A minibinder against a Sphingomicrobium MarR family regulator

An arginine stood out from one of the target's helices, where a serine of the starting binder hydrogen-bonded to it and a leucine lay against it. It belonged to a largely polar part of the site, while another part offered aromatic and aliphatic side chains. The target was a DNA-binding MarR family transcriptional regulator from Sphingomicrobium, and the binder was a 71-residue miniprotein that met it with two helices.

Target sequence: MGVNSSGEVIRLDGFLPYKLILLADRLSRRITSIAREEGDLTLSEWRVMAAVADRPGRTANEVVAITPMDKGVVSRSVRTLIDRGLLRREASDADGRLAHLYLTDAGGSAYEAVASKILLVDRQVREALPEEGYGAIEKGLDEMLRTLR

Starting binder sequence: NVWDLLMELIQLQEADNDLDSLLAEIRRRGRARGGMTREEEEAARALRRAREAVQERAREVRQELERMGQQ

Structure prediction before any mutation:
């Protein structure tokens, strides 16, 4: 166990960022497995589809803004999803370079298959927590995100 | 130190996602053309090997972090 630059020792067992990073890793691996098994999707492709399902008509730049993916990853994922017939783009009426993204009917079906299994993971987490525990965690995470913006 | 391992794990996850995206692009091009070229096959093999190395290192980092968290 190393000592930080101020000479203090971080106790990992009570250090929230350690737990959050490990939890994010476990969730990411579970979601990656579900996306591959249920939709033949990479994690990046799933994230694009989820962003578009959340708000139909998002541009690729808007997807980049709300995901942990860079523009190159988003661009490749969008191209693959369009070629697979899961996503479509429509040009903006005012600026032909702005393309708005929508799930196709096939994309919507693939989204639902993956989303339904991800919701089972969420339910599993809810059931493992004490009464009101999920809500307290949710509220605490919202506050932490606001504090660390 | 612990912070270095946490940052490495985040970076390894990003690398794995990037490599998977590149593999998906190569496979997409091959399907559209009816098969991959020799160069694309070689690139895909190199990307799969790189992914395996990234995943193995991520596994090692996770094990070390778990060991440290139990102390």
């Amino acid at each position: 166990m190393g000592v930080n630059s101020s000479g203090e020792v971080i106790r990992l067992d009570g250090f929230l960022p350690y737990k959050l990073i490990l939890l994010a890793d476990r969730l990411s691996r579970r979601i990656t497995s579900i996306a591959r098994e249920e939709g033949d999707l990479t994690l990046s492709e799933w994230r694009v589809m989820a962003a578009v399902a959340d708000r139909p008509g998002r541009t690729a730049n808007e997807v980049v803004a709300i995901t942990p993916m860079d523009k190159g990853v988003v661009s490749r994922s969008v191209r693959t999803l369009i070629d697979r017939g899961l996503l479509r783009r429509e040009a903006s009426d005012a600026d032909g370079r702005l393309a708005h993204l929508y799930l196709t009917d096939a994309g919507g079906s693939a989204y639902e298959a993956v989303a339904s299994k991800i919701l089972l993971v969420d339910r599993q987490v809810r059931e493992a927590l004490p009464e009101e525990g999920y809500g307290a965690i949710e509220k605490g995470l919202d506050e932490m995100l606001r504090t660390l913006r | 130190n612990v912070w270095d391992l946490l940052m490495e794990l985040i970076q390894l996850q990003e690398a794995d996602n990037d490599l998977d995206s590149l593999l998906a692009e190569i496979r997409r091009r091959g399907r559209a053309r009816g098969g991959m070229t020799r160069e694309e096959e070689e690139a895909a093999r190199a990307l799969r090997r790189a992914r395996e190395a990234v995943q193995e290192r991520a596994r090692e980092v996770r094990q070390e972090l778990e060991r440290m968290g139990q102390q």

All structures and binding changes here were computed, not measured, and reflect how each variant's interface was predicted to fare. Every substitution was made in the binder, on the best design so far, called the reference.

In the first trial, Leu9Ile was classified as neutral for predicted affinity. Leu9, on the binder's first helix, had rested against target Asp25, whereas isoleucine only grazed target Ile21 and Asp25. Elsewhere, the backbone of binder Gly69 gained a hydrogen bond to target Tyr18. The looser packing and the new bond may have offset each other, and the starting design remained the reference.

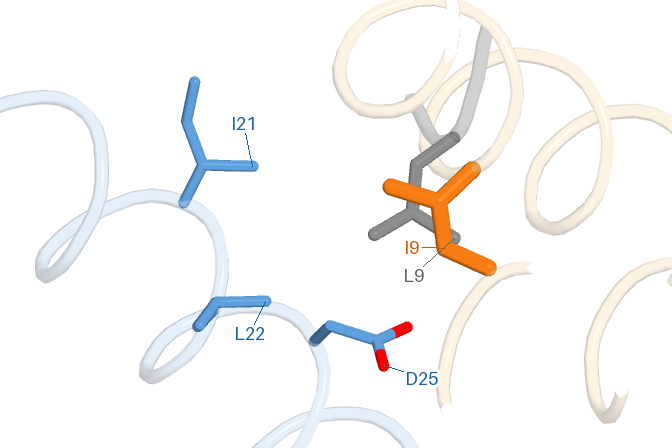
Leu9Ile is shown near target Ile21, Leu22 and Asp25, with the old side chain in gray, the new one in orange and target residues in blue. Here and below, any dashes link polar atoms that lie close in one sampled model; the discussion ignores those that don't recur across predictions.

With Leu22Arg, the prediction was that binding would improve. Like the leucine, this first-helix arginine lay against target Arg76, although it brought like charges together. Binder Asp18 also gained packing against target Val73. The longer side chain or that added contact may have outweighed the repulsion, and Leu22Arg was carried forward.

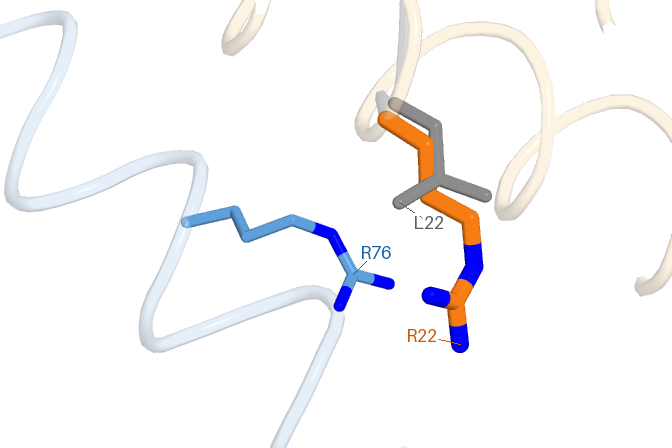
Leu22Arg is shown beside target Arg76.

Leu6Ile was evaluated next, and its predicted effect on binding was neutral. Leu6, early in the first helix, had touched target Tyr18 and Ile21, while isoleucine met Phe15 and Ile21 and the binder shifted. Binder Glu14 gained a salt bridge to target Arg47 and contact with Pro68, but binder Val2 left target Leu12 and binder Gln13 lost its hydrogen bond to target Asp25. The exchange appeared even, so the reference was kept.

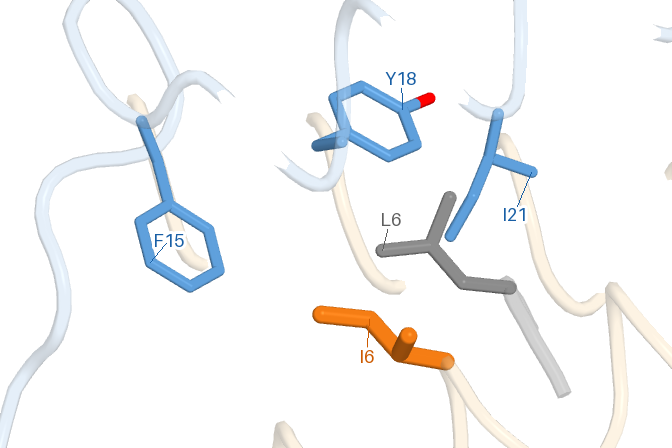
Leu6Ile is shown with target Phe15, Tyr18 and Ile21.

For the Asp18Tyr variant, predicted binding deteriorated. The first-helix aspartate had formed a salt bridge with target Arg76 and touched Val73, despite lying near the negative target Asp70. Tyrosine found no lasting contact, and binder Ser21 lost its hydrogen bond to target Arg76. Binder Arg28 gained a salt bridge to target Glu45, but this apparently could not make up for the losses, and Asp18 stayed.

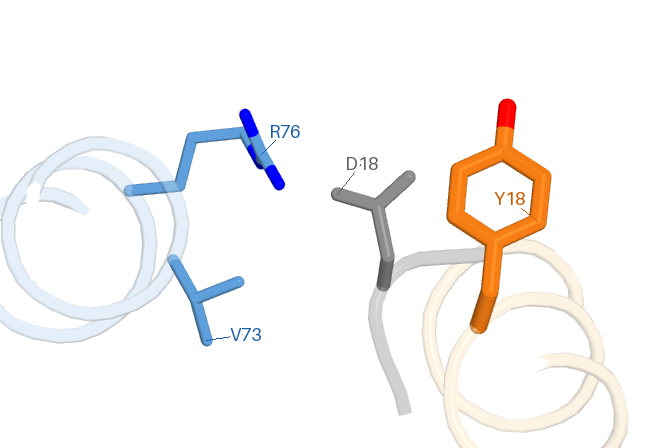
Asp18Tyr is shown with target Val73 and Arg76.

Ser21Thr was classed as reducing predicted affinity. Serine, also on the first helix, had hydrogen-bonded to target Arg76, whereas threonine only brushed that residue and target Thr42, Ser44, Val73 and Ser77. Threonine retains a hydroxyl, so its extra methyl group may have kept that hydroxyl from lining up. The substitution was dropped.

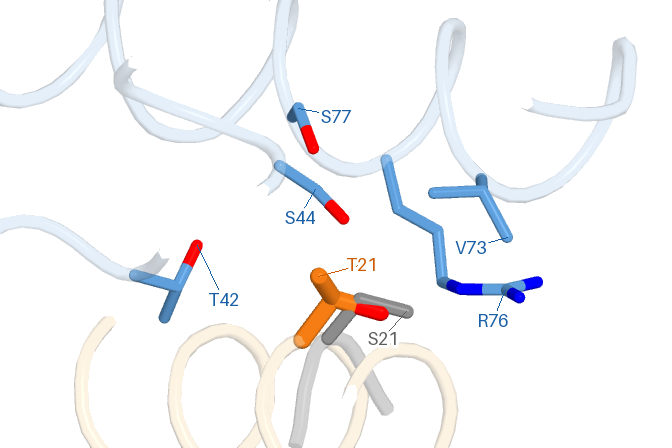
Ser21Thr is shown among target Thr42, Ser44, Val73, Arg76 and Ser77.

With Leu6Arg, binding was expected to be severely compromised. Leucine had nestled against target Tyr18 and Ile21, but the arginine variant could not be placed reliably on the target, so its contacts were unknown. A plausible cause was the cost of forcing a charge into a hydrophobic patch that had accepted both leucine and isoleucine. Leu6 was retained.

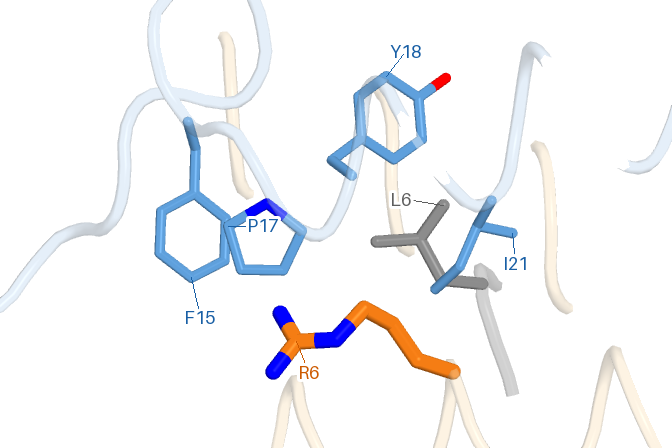
Leu6Arg is shown with target Phe15, Pro17, Tyr18 and Ile21.

When Ser21Ala was evaluated, the predicted effect on binding was unfavorable. Alanine could not make the hydrogen bond to target Arg76 and only skimmed Thr42. Binder Arg22 and Glu25 also stopped packing against target Arg76, and binder Asp18 came away from target Val73. This suggested that the serine helped organize its neighbors, and it stayed in the reference.

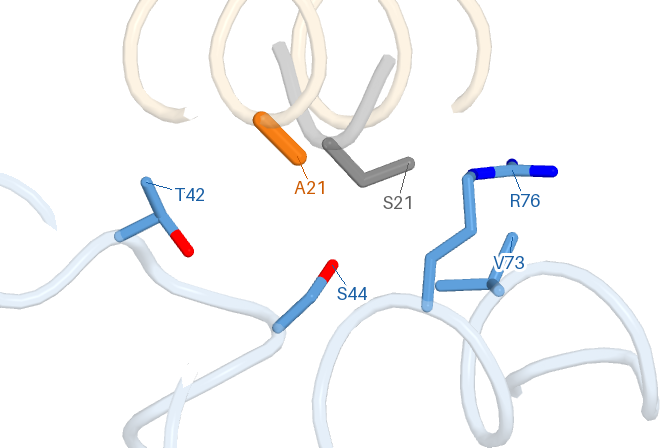
Ser21Ala is shown with target Thr42, Ser44, Val73 and Arg76.

For the Arg22Trp variant, modelled binding persisted about unchanged. Tryptophan kept the contact with target Arg76 and removed the pairing of like charges. Since arginine had outdone leucine and tryptophan matched arginine, size seemed to matter more here than charge. The reference kept Arg22.

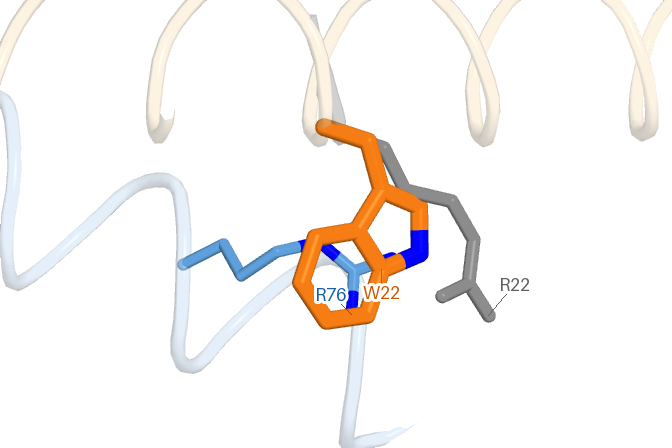
Arg22Trp is shown beside target Arg76.

Ile10Glu was predicted to be affinity-reducing. The first-helix isoleucine had leaned on target Ile21, and glutamate made no consistent contact in its place. A carboxylate prefers water to a hydrocarbon surface, which probably explained the loss. The reference was unchanged.

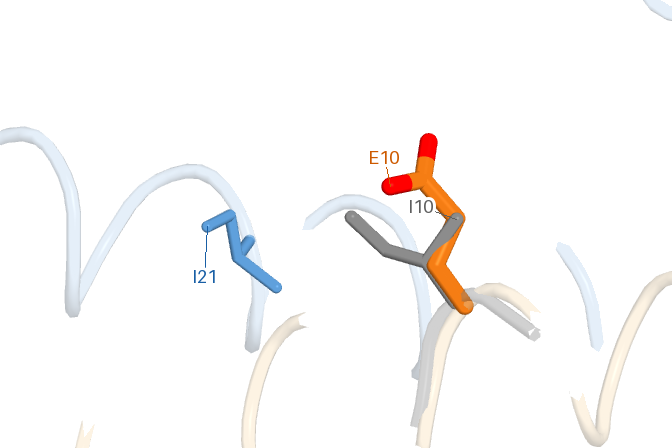
Ile10Glu is shown beside target Ile21.

With Ile10Pro, binding was expected to improve. Proline made only slight contact with target Ile21, but binder Glu14, a turn further along, gained a salt bridge to target Arg47 and packing against Pro68. Proline lacks a backbone amide hydrogen and often bends a helix, so it may have helped by repositioning its neighbors. Ile10Pro joined Leu22Arg in the reference.

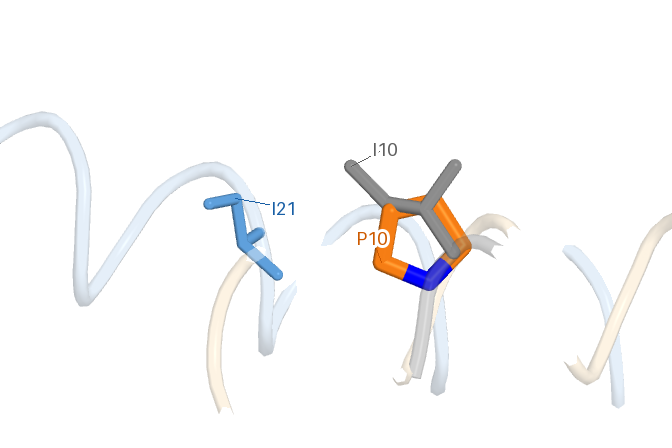
Ile10Pro is shown beside target Ile21.

Asn17Val was assessed, and the computed effect on binding was favorable. Asparagine, midway along the first helix, had touched target Leu43, while valine lay against both Leu43 and Ser44. A close approach between the positive charges of binder Arg27 and target Arg36 also disappeared. A compact nonpolar side chain probably suited the target leucine better than an amide did, and Asn17Val was carried forward.

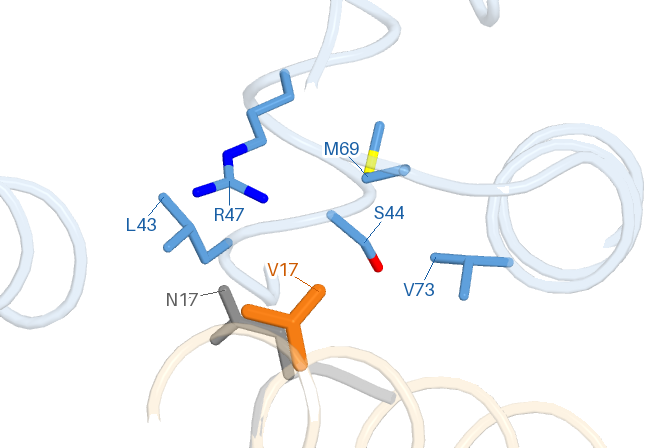
Asn17Val is shown among target Leu43, Ser44, Arg47, Met69 and Val73.

For the Ala32Arg variant, predicted binding stayed about the same. Alanine, late in the first helix, had no regular partner, and arginine reached target Asp83 to form a salt bridge. Such pairs often barely repay the cost of shedding water and fixing a flexible side chain, as may have happened here. The substitution was not kept.

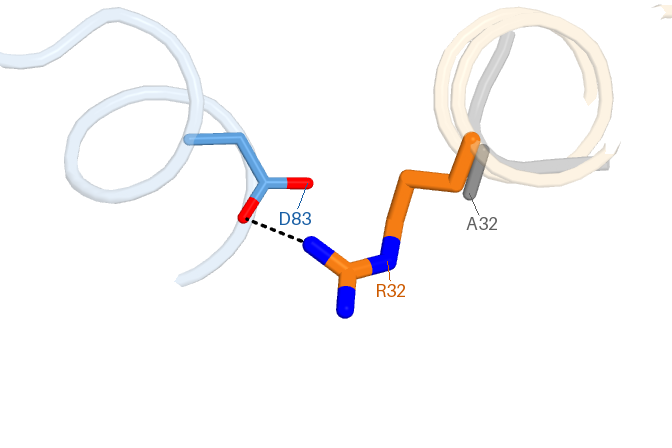
Ala32Arg is shown beside target Asp83.

Ser21Tyr was classified as greatly reducing predicted affinity. In place of serine's hydrogen bond, tyrosine bonded to the backbone of target Arg76 and to Thr80, and pressed against both as well as Thr42 and Glu45. Meanwhile binder Asp20 lost contact with target Thr42, and binder Arg22 lost its packing against target Arg76. For all its new contacts, the ring probably displaced the surrounding helix, and Ser21 was retained.

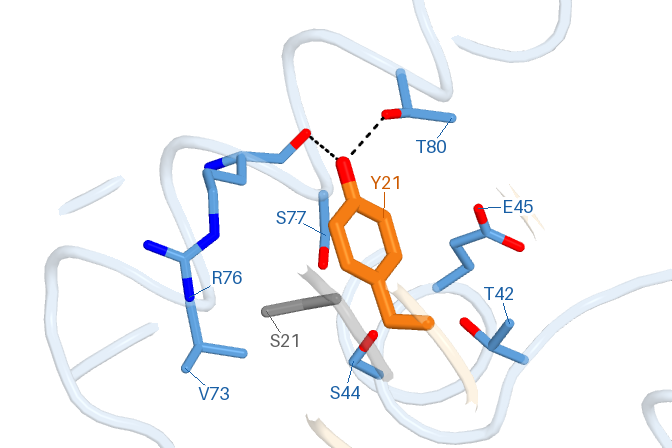
Ser21Tyr is shown among target Thr42, Ser44, Glu45, Val73, Arg76, Ser77 and Thr80.

With Glu66Asp, the prediction was that binding would be essentially untouched. Glu66, on the binder's second helix, had formed a salt bridge with target Arg26. The shorter aspartate lost it and only grazed target Tyr18, which suggested that the bridge contributed little. The reference stayed as it was.

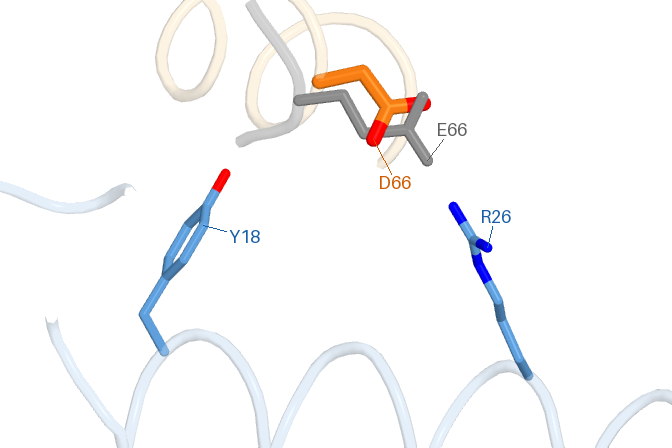
Glu66Asp is shown with target Tyr18 and Arg26.

Arg28Met + Glu66Ile was evaluated as a pair, and the predicted effect on binding was favorable. Arg28, on the first helix, had lain against target Arg79, Thr80 and Asp83, with its charge close to that of Arg79. Methionine settled against target Asp83 and Arg84 without that repulsion. Ile66 gave up the salt bridge to target Arg26 and only brushed Tyr18. Relief of repulsion was a plausible explanation, but neither substitution was tried alone, so neither could take the credit. Both were carried forward.

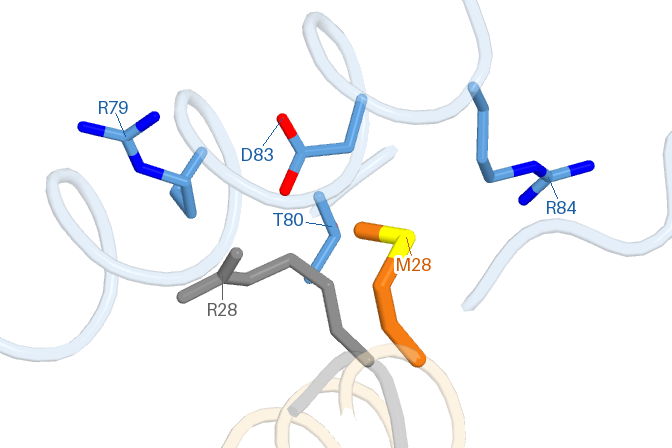
Arg28Met is shown with target Arg79, Thr80, Asp83 and Arg84.

For the Pro10Val + Asp18Trp variant, modelled binding deteriorated. Valine restored packing against target Ile21, and tryptophan touched target Val73 but gave up the salt bridge to Arg76. Binder Glu14 lost its contacts with target Arg47 and Pro68, and binder Val17 left target Leu43. Either substitution could have been responsible, given the earlier results at these positions, and neither was kept.

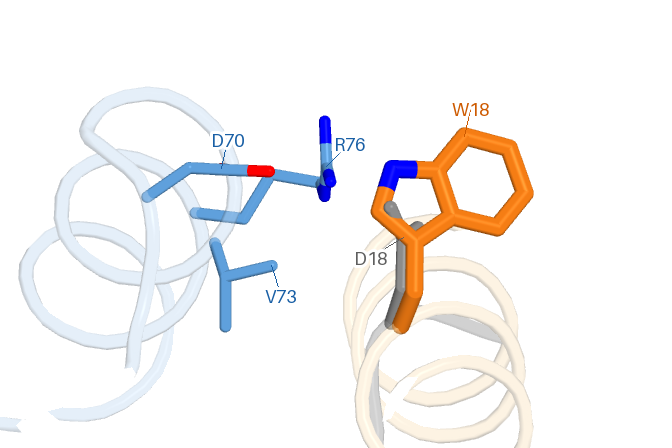
Asp18Trp is shown with target Asp70, Val73 and Arg76.

Ala24Leu was predicted to be affinity-neutral. The first-helix alanine had only just reached target Thr42, Glu45 and Thr80. Leucine made fuller contact with Glu45 and Thr80, and binder Val17 gained contact with target Met69. Covering polar residues with hydrocarbon may have offered little net benefit, and Ala24 stayed.

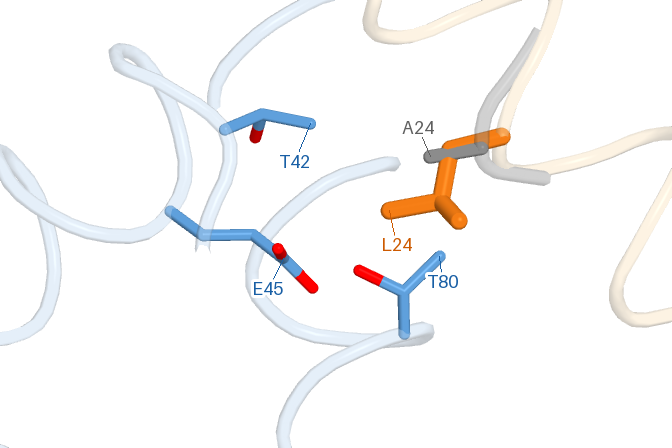
Ala24Leu is shown with target Thr42, Glu45 and Thr80.

With Pro10Trp, binding was expected to be compromised. Proline's light touch on target Ile21 gave way to a tryptophan with no stable partner, although binder Trp3 gained contact with target Pro17. These contacts did not clearly explain the decline, which may have reflected the loss of proline's effect on the backbone. Pro10 was retained.

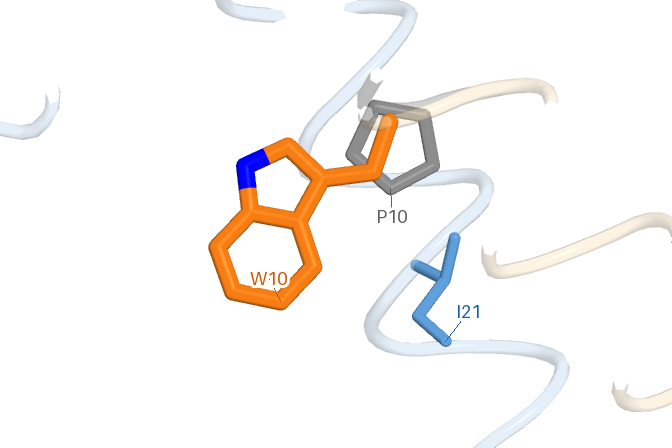
Pro10Trp is shown beside target Ile21.

When Ala24Ser was assessed, the computed effect on binding was neutral. Serine replaced alanine's faint contacts with a hydrogen bond to target Glu45, perhaps merely standing in for a bond to water. With alanine, leucine and serine faring alike, the position appeared tolerant, and the reference was kept.

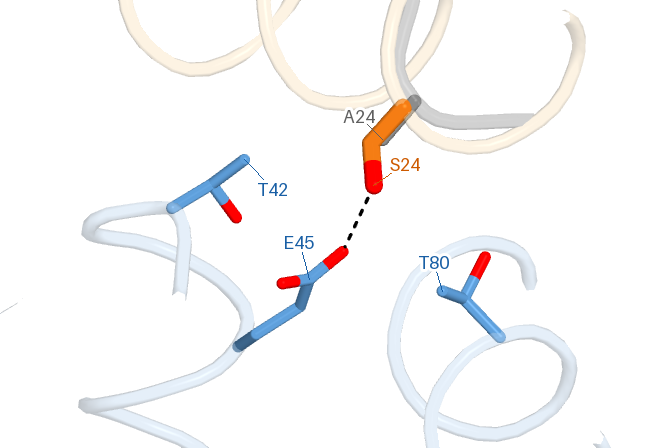
Ala24Ser is shown with target Thr42, Glu45 and Thr80.

The best design overall was Ile10Pro + Asn17Val + Leu22Arg + Arg28Met + Glu66Ile. It was predicted to bind far better than the starting design, and its interface was modelled with confidence.

Final binder sequence: NVWDLLMELPQLQEADVDLDSRLAEIRMRGRARGGMTREEEEAARALRRAREAVQERAREVRQELIRMGQQ

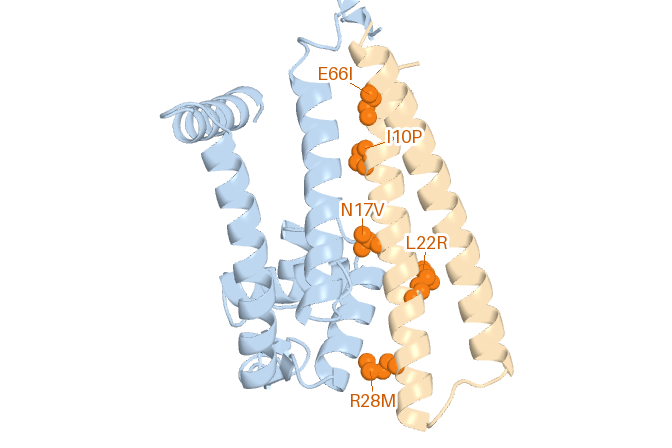
The final complex is shown with the target in pale blue, the binder in pale orange and the side chains that differ from the start as orange spheres.

The predictions favored a binder whose first helix served both parts of the site. At the hydrophobic part, position 6 needed an aliphatic side chain, leucine or isoleucine, against target Ile21 and its aromatic neighbors. Binder Val2 and Trp3 covered target Leu12 and Phe15, while on the second helix Arg62 paired with target Asp25 and Leu65 met target Tyr18 and Leu22, although none of these binder residues was varied. Further along the first helix, the predictions preferred proline at 10, accompanied by a salt bridge from binder Glu14 to target Arg47, and valine at 17 against target Leu43 and Ser44.

Around target Arg76, the predictions favored aspartate at binder position 18 for its salt bridge, serine at 21 for its small hydrogen-bonding side chain, and a large residue such as arginine or tryptophan at 22. Methionine at 28 and isoleucine at 66 were favored as a pair, whereas added contacts at 24 and 32 brought no clear gain. The predictions argued against aromatic residues at 18, glutamate or tryptophan at 10, and even modest changes to Ser21, and most strongly against arginine at 6 or the bulk of tyrosine at 21.